Changes to a nanobody modelled against a GNAT family N-acetyltransferase

The target is a GNAT family N-acetyltransferase from Pseudomonadota: MQYLIDELSAEFNKKSFKSTSAELTNYFARLVSQDIKRNLAKCYVLATEDKNVIGYYTLSSSAIPINVLPAKIYQKLRYNLFPVALIGRLAIDENHQGKGLGSVLLFDAIERVKKNSLGTAAIVVTAKDDNAQQFYEHFGFRAFEEKINGRTMLFYPLSTVFNVLNQ

The starting nanobody, numbered sequentially rather than by an antibody scheme: QVQLVESGGGLVQAGGSLRLSCAASGFTFDVWRMEWYRQAPGKEREGLAIIASDGHGTRYADSVKGRFTISRDNAKNTVYLQMNSLKPEDTAVYYCNVLTQQNERRYVLYWGQGTQVTVSA

Structure prediction before any mutation:
């Protein structure tokens, strides 16, 4: 079956999208357009050939305080804020689960960040639960030691400064 | 027209090896990353391995790291999955996929038909 990945636009039907998370469903239905208009996020969609949205993620530039990183890293760097890309949300429609589509969107986001023209040291996400954390860790994301706003954040390193963590 | 055709599946004893192939046509192969997935009966389809367009960027799921190797031959428009030290839990249909560019920002996801791998105890 053929799927499309593109920036959200008027050609896509948003109306039928429903994830298992009410928060992620509501964001896509009611909030994402304002974030796009204000340049606070980009939204990319996974859609059927008929342009029905069955998945989405958001992407924003962000920064994290360098002191949330392991001391091995921040003691060697001159930055107070570490430039990152945030995958703010990632969701697959509840009737399209189990087909690897979450991994497809995650890889699309990673490749898009790697090709962007901004200095970006890592990609960051938040995980709501252990299953989400295991999903991201499966593909090379690493958890921060401290939770942020009660949730585990994870990072995918893009900069060689993180190579010290592989020892 | 984009086509992906997996081959090389079959029956193998535990501890054995198989090499899967995914023959690609209908697009410019050497500019796109390629991916392998599998799906066991009653389970979610899971991503296994990714290879960059030039063959130098690989990533593996933890369940197969060290046992499976993804590679590609851009002259033959083919991506491979070398599977060693096979276990009964590796029994699944194996799929390749590609995301190709339709225009400046739009990608199209294509899946192959799959090839069955069965690992006997």
């Amino acid at each position: 079956m053929q799927y499309l990945i593109d920036e959200l636009s008027a050609e896509f039907n948003k109306k039928s999208f429903k994830s298992t998370s009410a928060e992620l469903t509501n964001y896509f239905a009611r909030l994402v357009s304002q974030d796009i208009k204000r340049n606070l996020a980009k939204c990319y969609v996974l859609a059927t050939e008929d342009k029905n949205v069955i998945g989405y993620y958001t992407l924003s530039s962000s920064a994290i305080p360098i002191n949330v990183l392991p001391a091995k890293i921040y003691q060697k760097l001159r930055y107070n804020l570490f430039p990152v890309a945030l995958i703010g949300r990632l969701a697959i429609d509840e009737n399209h689960q189990g087909k690897g589509l979450g991994s497809v969107l995650l890889f699309d986001a990673i490749e898009r960040v790697k090709k962007n023209s901004l200095g970006t040291a890592a990609i960051v996400v938040t995980a709501k639960d252990d299953n989400a954390q295991q999903f991201y860790e499966h593909f090379g994301f690493r958890a921060f030691e401290e939770k942020i706003n009660g949730r585990t954040m994870l990072f995918y390193p893009l900069s060689t400064v993180f190579n010290v963590l592989n020892q | 027209q984009v086509q992906l055709v997996e081959s090389g599946g079959g029956l193998v004893q535990a501890g054995g090896s198989l090499r899967l192939s995914c023959a690609a046509s209908g697009f410019t192969f050497d500019v796109w990353r390629m991916e392998w997935y599998r799906q066991a009966p009653g389970k979610e389809r899971e991503g296994l391995a990714i290879i960059a367009s030039d063959g130098h960027g690989t990533r593996y799921a933890d369940s197969v790291k060290g046992r499976f190797t993804i590679s590609r031959d851009n002259a033959k428009n083919t991506v491979y999955l070398q599977m060693n030290s096979l276990k009964p839990e590796d029994t699944a249909v194996y799929y390749c996929n590609v995301l190709t560019q339709q225009n400046e920002r739009r990608y199209v996801l294509y899946w192959g038909q799959g090839t069955q791998v069965t690992v006997s105890a």

All structures and binding effects here are computational predictions, not experimental measurements.

1. Modelling suggests that, on changing Leu99 to Phe and Arg106 to Trp in CDR3, the binder loses affinity for the target. In the parent sequence, Leu99 rests against the target's Ile5, while Arg106 forms salt bridges with the target's Asp6 and Glu11, despite the like charge of nearby Lys51. The candidate has no reliable pose. Tryptophan cannot replace that charge pairing, but either change could be responsible, and neither is kept.

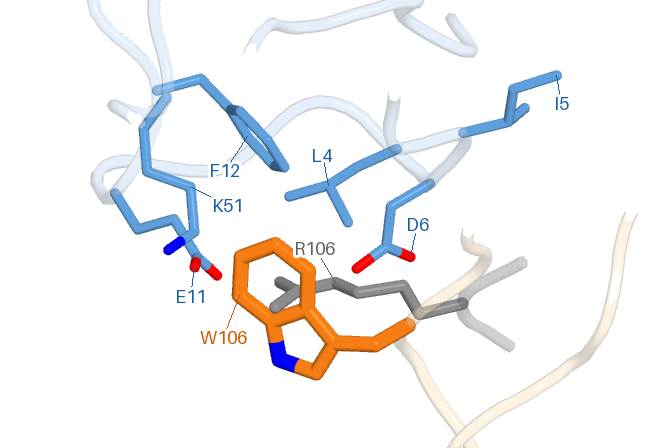
Arg106 to Trp, overlaid on the parent's pose near the target's Asp6, Glu11 and Lys51, with the old side chain gray, the new one orange and target residues blue. Each close-up shows one of several predicted models, with close polar atoms joined by dashes; a bond that most other predictions lack is treated as absent in the text.

2. If the binder changes Tyr107 to Val and Val108 to Phe, its complex is predicted to form more readily. Position 107 keeps its backbone hydrogen bond to the target's Ile5, part of a strand-like pairing with the target's N-terminal strand, which valine's preference for extended conformations may suit. Val108 lay against the target's Gln2 and Leu4; Phe108 lies against Leu4. Binder Leu99 also loses touch with Ile5. The changes share the credit, and this becomes the parent sequence.

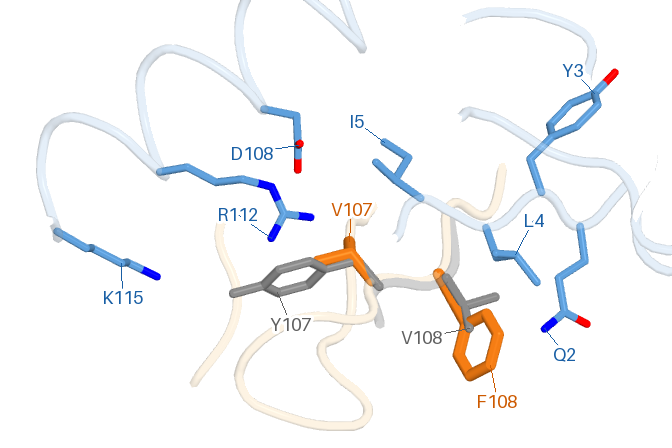
Tyr107 to Val and Val108 to Phe beside the target's Gln2, Leu4 and Ile5.

3. The computed result for Leu109 to Tyr is much weaker binding. Leu109 hydrogen-bonds backbone to backbone with the target's Tyr3 and fits its side chain against Tyr3 and Val104, where the target's strand meets a helix. No dependable pose emerges with tyrosine. I suspect the ring and its hydroxyl are too bulky and polar for that spot. Leucine stays.

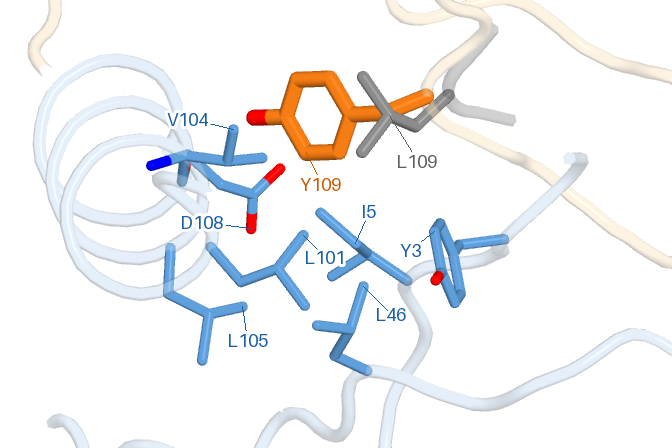
Leu109 to Tyr, overlaid on the parent's pose near the target's Tyr3 and Val104.

4. On changing Phe108 to Ser, the modelled binder loses affinity. The phenyl ring covered the target's Leu4, whereas serine only grazes the target's Met1 and Gln2, and the nanobody docks differently. A small polar side chain presumably offers too little nonpolar surface to hold this stretch in place. The change is dropped.

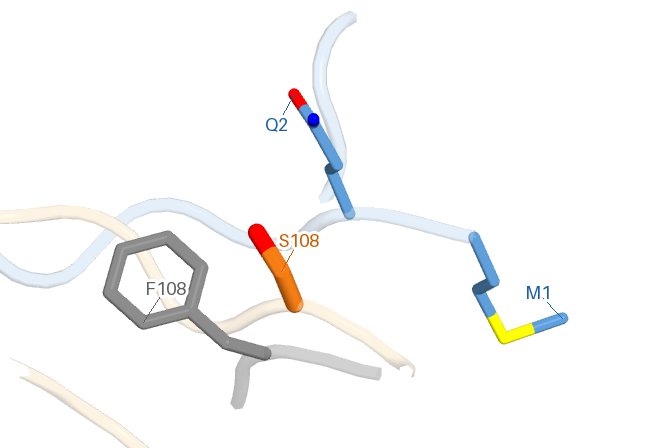
Phe108 to Ser near the target's Met1 and Gln2, with the old binder overlaid on the new pose.

5. With Phe108 changed to Gln, the complex is expected to form far less readily. The ring's contact with the target's Leu4 gives way to a model with no trustworthy pose. Glutamine is longer than serine yet fares badly too, so reach without hydrophobic character seems insufficient. The parent sequence stands.

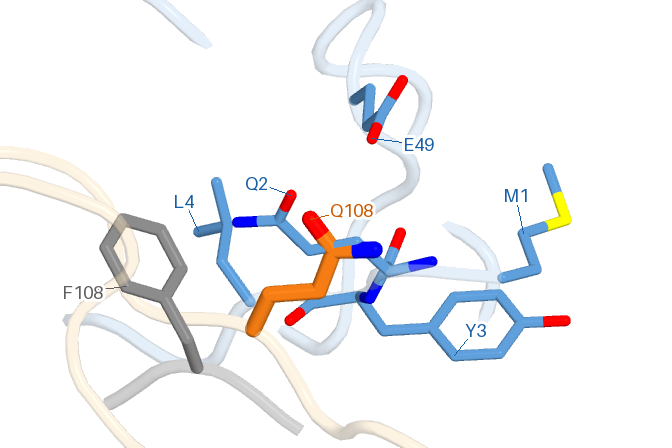
Phe108 to Gln, overlaid on the parent's pose near the target's Gln2 and Leu4.

6. For Val107 to Tyr with Leu109 to Pro, the computation gives much weaker binding. The parent residues make backbone hydrogen bonds to the target's Ile5 and Tyr3, respectively; the candidate cannot be placed with confidence. Proline has no amide hydrogen and disrupts strand pairing, making it the likelier cause, though it is not tested alone. Both changes are discarded.

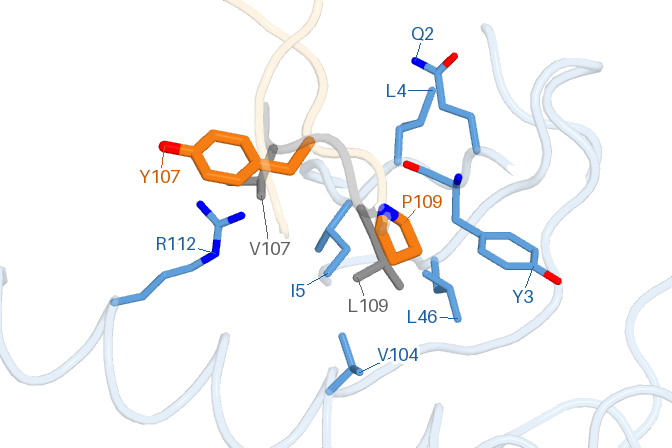
Val107 to Tyr and Leu109 to Pro, overlaid on the parent's pose near the target's Tyr3, Ile5 and Val104.

7. Modelling suggests that, after Arg106 to His and Val107 to Phe, the binder loses a great deal of affinity. Arg106 lay along the target's Leu4 and paired with Asp6 and Glu11, while Val107 bonded to the backbone of the target's Ile5. Again there is no reliable pose. Histidine, shorter and mostly neutral, is a poor substitute beside carboxylates, although the ring at 107 may contribute. Neither is kept.

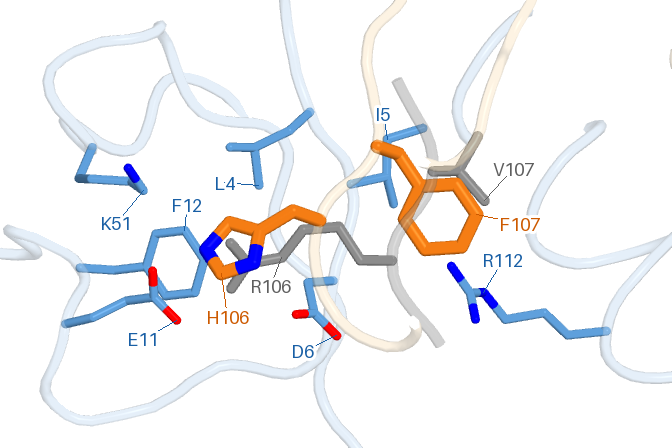
Arg106 to His and Val107 to Phe, overlaid on the parent's pose near the target's Ile5, Asp6 and Glu11.

8. If Tyr110 becomes Asn, the complex is predicted to form about as readily. Like tyrosine, asparagine touches and hydrogen-bonds to the target's Gln2, so the ring appears dispensable. Binder Trp111 gains a backbone hydrogen bond with the target's Met1, while binder Arg33 and Tyr37 give up contacts with the target's Glu111, Gly100 and Ser103. These may roughly cancel, and the parent sequence is unchanged.

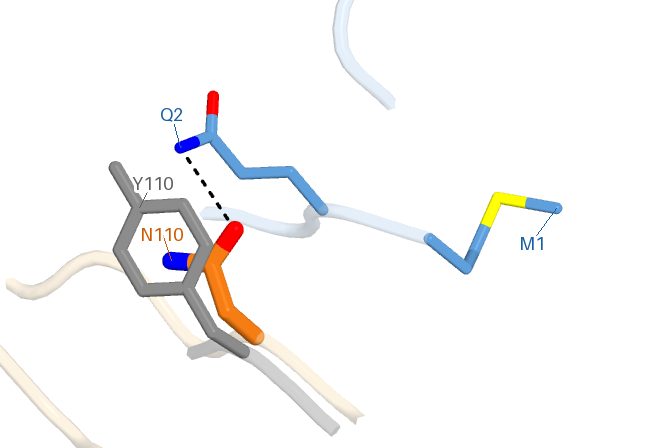
Tyr110 to Asn beside the target's Met1 and Gln2.

9. Arg105 to Gly with Val107 to Tyr is computed to weaken binding. Arg105 lay against the target's Asp6 and Glu7, forming a salt bridge with Glu7 and a hydrogen bond from its backbone to the target's Arg112. Glycine merely brushes Asp6. Tyr107 keeps the backbone bond to the target's Ile5, and binder Leu99 regains contact with Ile5. Lost contacts, glycine's flexibility or the returning tyrosine could each explain the decline, and the pair is dropped.

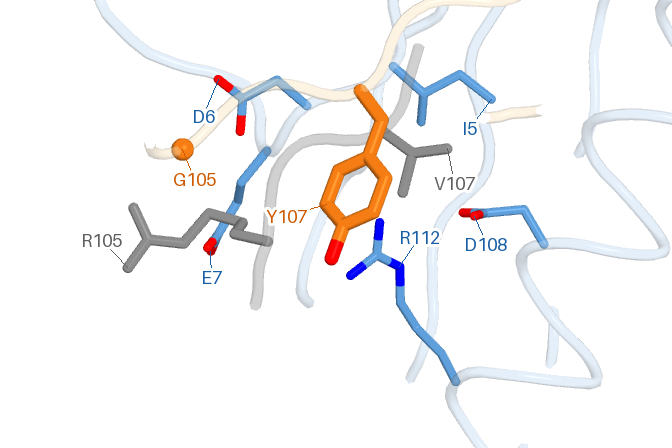
Arg105 to Gly and Val107 to Tyr near the target's Ile5, Asp6, Glu7 and Arg112.

10. On changing Tyr110 to Thr, the binder gains affinity in the model. Threonine hydrogen-bonds to the target's Gln2 without leaning on it as tyrosine did. As with asparagine, binder Trp111 pairs with the backbone of the target's Met1, and the same Arg33 and Tyr37 contacts disappear. This time Trp111 also settles against the target's Tyr3. That contact, or threonine's liking for strands, may give it the edge. This is the new parent sequence.

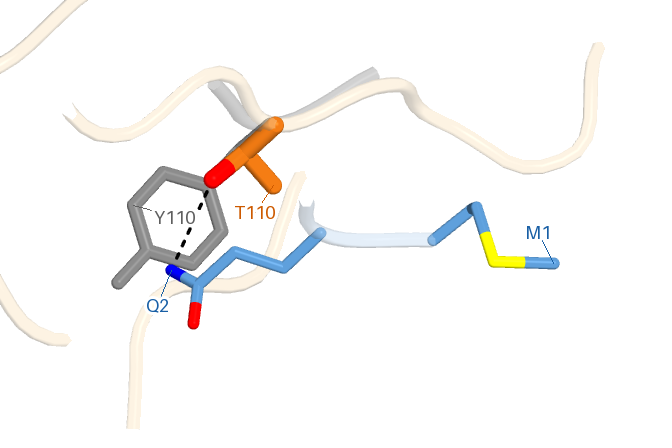
Tyr110 to Thr beside the target's Met1 and Gln2.

11. With Phe108 changed to Val, the complex is expected to form far less readily. Phenylalanine spanned the target's Gln2 and Leu4; valine reaches only Gln2, and the pose shifts. Binder Val107 now pairs with the target's Tyr3 and binder Arg105 with Ile5, as though the strand had slipped by two residues. Framework Gln39 and Arg45 lose their hydrogen bonds to the target's Gly98. In this background valine may be too short to hold the register, so phenylalanine stays.

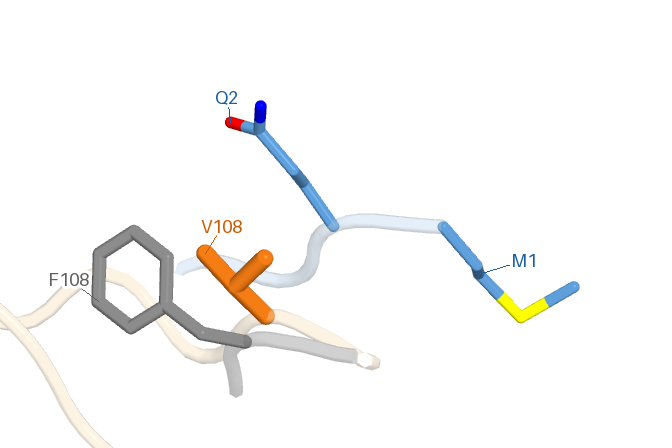
Phe108 to Val near the target's Met1 and Gln2, with the old binder overlaid on the new pose.

12. The prediction for Glu104 to Leu with Phe108 to Leu is weaker binding. Glu104 only skimmed the target's Arg112, and leucine there finds no stable partner. Leu108 meets the target's Met1 and Gln2 instead of Gln2 and Leu4. The pose moves, gaining contacts with the target's Gly100, Ser103 and Phe107 but losing the framework's hold on Gly98 and Lys99. Either change could drive the shift, and the candidate is set aside.

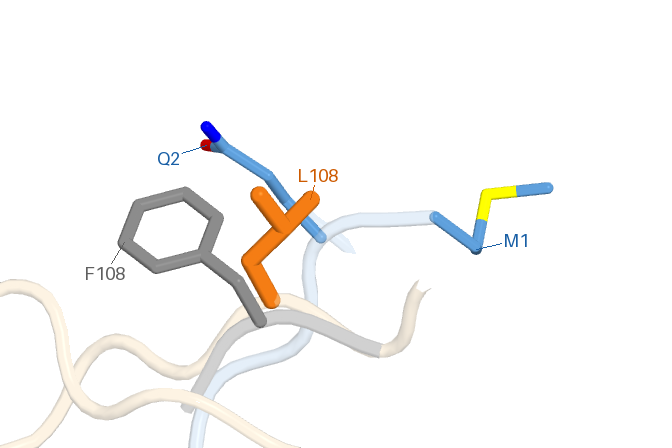
Phe108 to Leu near the target's Met1 and Gln2, with the old binder overlaid on the new pose.

13. Modelling suggests that Arg105 to Ile with Arg106 to Thr costs the binder much of its affinity. Ile105 still touches the target's Glu7 and keeps the backbone bond to Arg112, and Thr106 still meets the target's Leu4 and hydrogen-bonds to Asp6. However, the arginines' salt bridges to Asp6 and Glu11 are gone. Leaving this acidic patch without a positive partner is the probable cost. Both arginines stay.

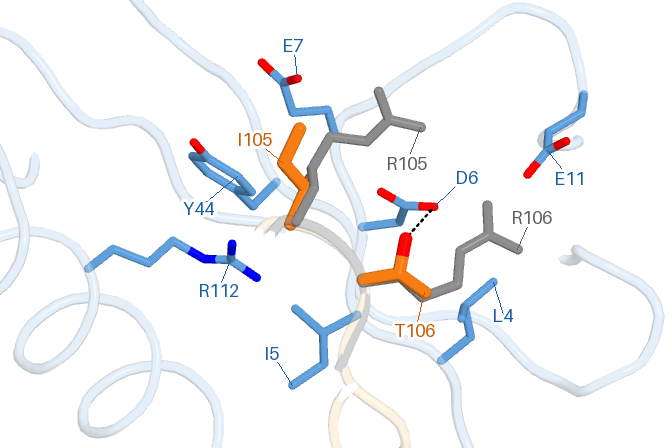
Arg105 to Ile and Arg106 to Thr near the target's Asp6, Glu7 and Glu11.

14. If Leu109 becomes Phe, the complex is predicted to form less readily. Phenylalanine keeps leucine's backbone bond to the target's Tyr3 and its contacts with Tyr3 and Val104, so the local contacts do not explain the loss. Binder Arg59 does come near the like-charged Lys114 of the target. Taken with tyrosine, the result suggests that rings fit poorly at 109, and the change is dropped.

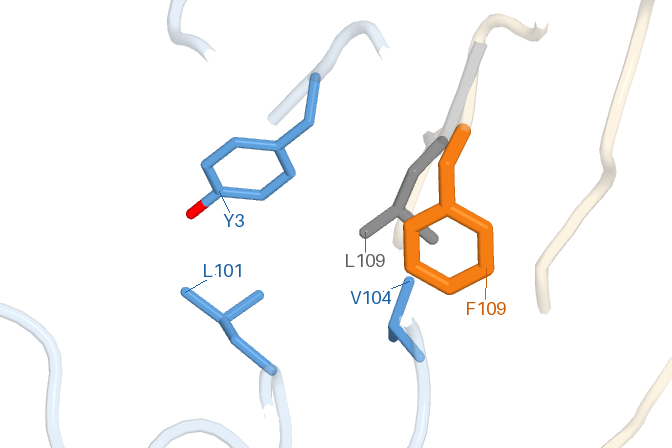
Leu109 to Phe beside the target's Tyr3, Leu101 and Val104.

15. For Glu104 to Gly with Leu109 to Ile, the computed binding is weaker. Glycine loses the glutamate's faint contact with the target's Arg112, and binder Arg105 lets go of the target's Glu7. Ile109 keeps leucine's interactions with the target's Tyr3 and Val104 and adds Leu4 and Ile5. A loop loosened by glycine might outweigh those additions, but the effects cannot be separated. The parent sequence stands.

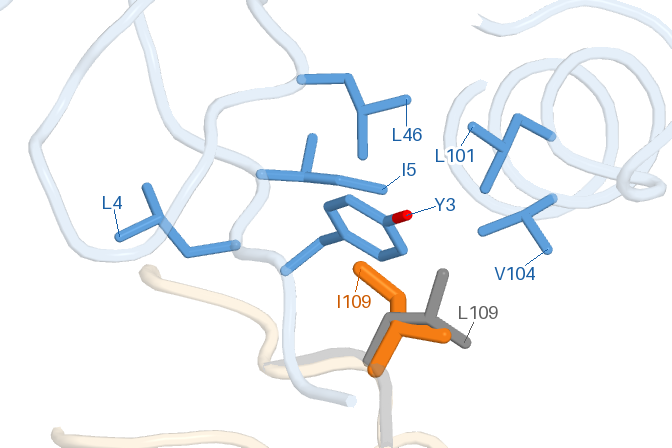
Leu109 to Ile among the target's Tyr3, Leu4, Ile5 and Val104.

16. On changing Phe108 to Leu and Leu109 to Val, the modelled binder gains affinity. Leu108 keeps contact with the target's Gln2 but not Leu4. Val109 preserves the backbone bond to the target's Tyr3, fits against Tyr3 and Val104, and adds Ile5. Binder Thr110 now rests against Gln2, to which the backbone of binder Val2 also hydrogen-bonds. The smaller pair may let the strands sit more snugly; since Leu108 also appeared in a weaker candidate, the credit belongs to the combination. It becomes the parent sequence.

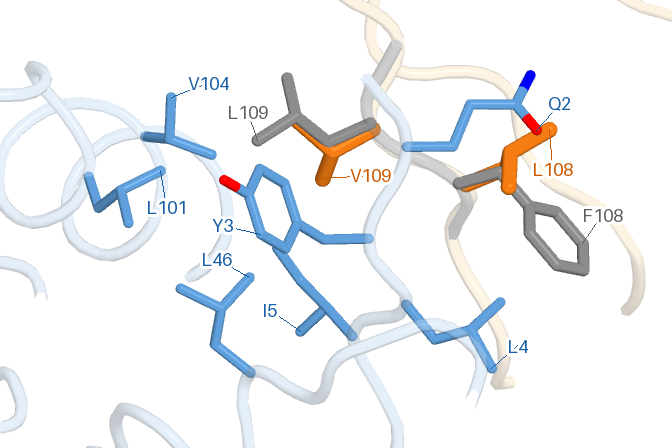
Phe108 to Leu and Leu109 to Val near the target's Gln2, Tyr3, Ile5 and Val104.

17. With Arg105 changed to Asn, the complex is expected to form about as readily. Asparagine gives up the salt bridge to the target's Asp6 and the contact with Glu7 but keeps the backbone bond to Arg112, while binder Tyr37 picks up the target's Ser103. The charge at 105 thus seems dispensable while Arg106 remains. With no clear gain, the change is not adopted.

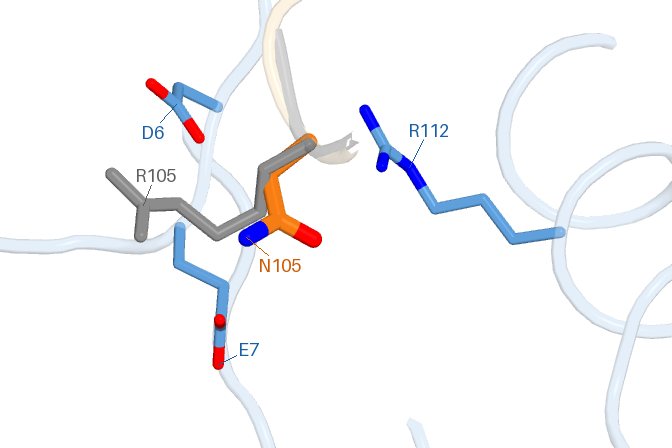
Arg105 to Asn near the target's Asp6, Glu7 and Arg112.

18. Leu99 to Asn is computed to weaken binding. Leucine sits against Val104 and Phe107 on the target's helix; asparagine retains only Val104, and the pose shifts. Binder Arg33 and Glu35 gain hydrogen bonds to the target's Ser103, but Arg33 loses its salt bridge to Glu111, and binder Val2 and Gln39 lose their bonds to the target's Gln2 and Gly98. An amide probably suits this hydrophobic surface poorly, so leucine stays.

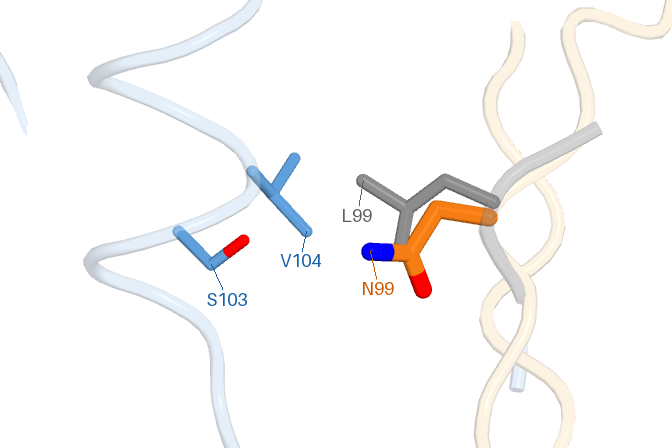
Leu99 to Asn near the target's Ser103 and Val104, with the old binder overlaid on the new pose.

The best design is candidate 16, which carries Tyr107 to Val, Val108 to Leu, Leu109 to Val and Tyr110 to Thr. It has a confidently modelled interface and is predicted to bind far better than the starting nanobody: QVQLVESGGGLVQAGGSLRLSCAASGFTFDVWRMEWYRQAPGKEREGLAIIASDGHGTRYADSVKGRFTISRDNAKNTVYLQMNSLKPEDTAVYYCNVLTQQNERRVLVTWGQGTQVTVSA

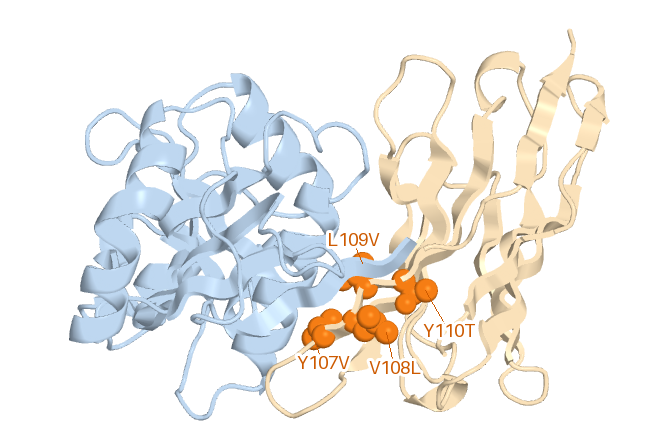
The final complex, with the target pale blue, the binder pale orange and side chains that differ from the start as orange spheres.

The predictions favor a binder that lays CDR3 along the target's N-terminal strand, with the backbones of binder residues 107, 109 and 111 paired to the target's Ile5, Tyr3 and Met1. They favor valine at 107 over aromatic residues, though always alongside another change. Position 108 does best with a sizeable hydrophobic side chain, phenylalanine or, next to Val109, leucine. Position 109 wants a compact aliphatic residue against the target's Tyr3, Ile5 and Val104, and 110 does best with threonine hydrogen-bonding to the target's Gln2.

Around that strand, the models favor Arg106 facing the target's Asp6 and Glu11, since every candidate replacing it fares worse, albeit with a second change; position 105 tolerates asparagine. They also favor Leu99 against the target's Val104 and Phe107, and a pose that keeps framework Gln39 and Arg45 on the target's Gly98. They argue against polar residues at 99 or 108, valine at 108 beside Val107, rings or proline at 109, and removing both arginines from the acidic patch.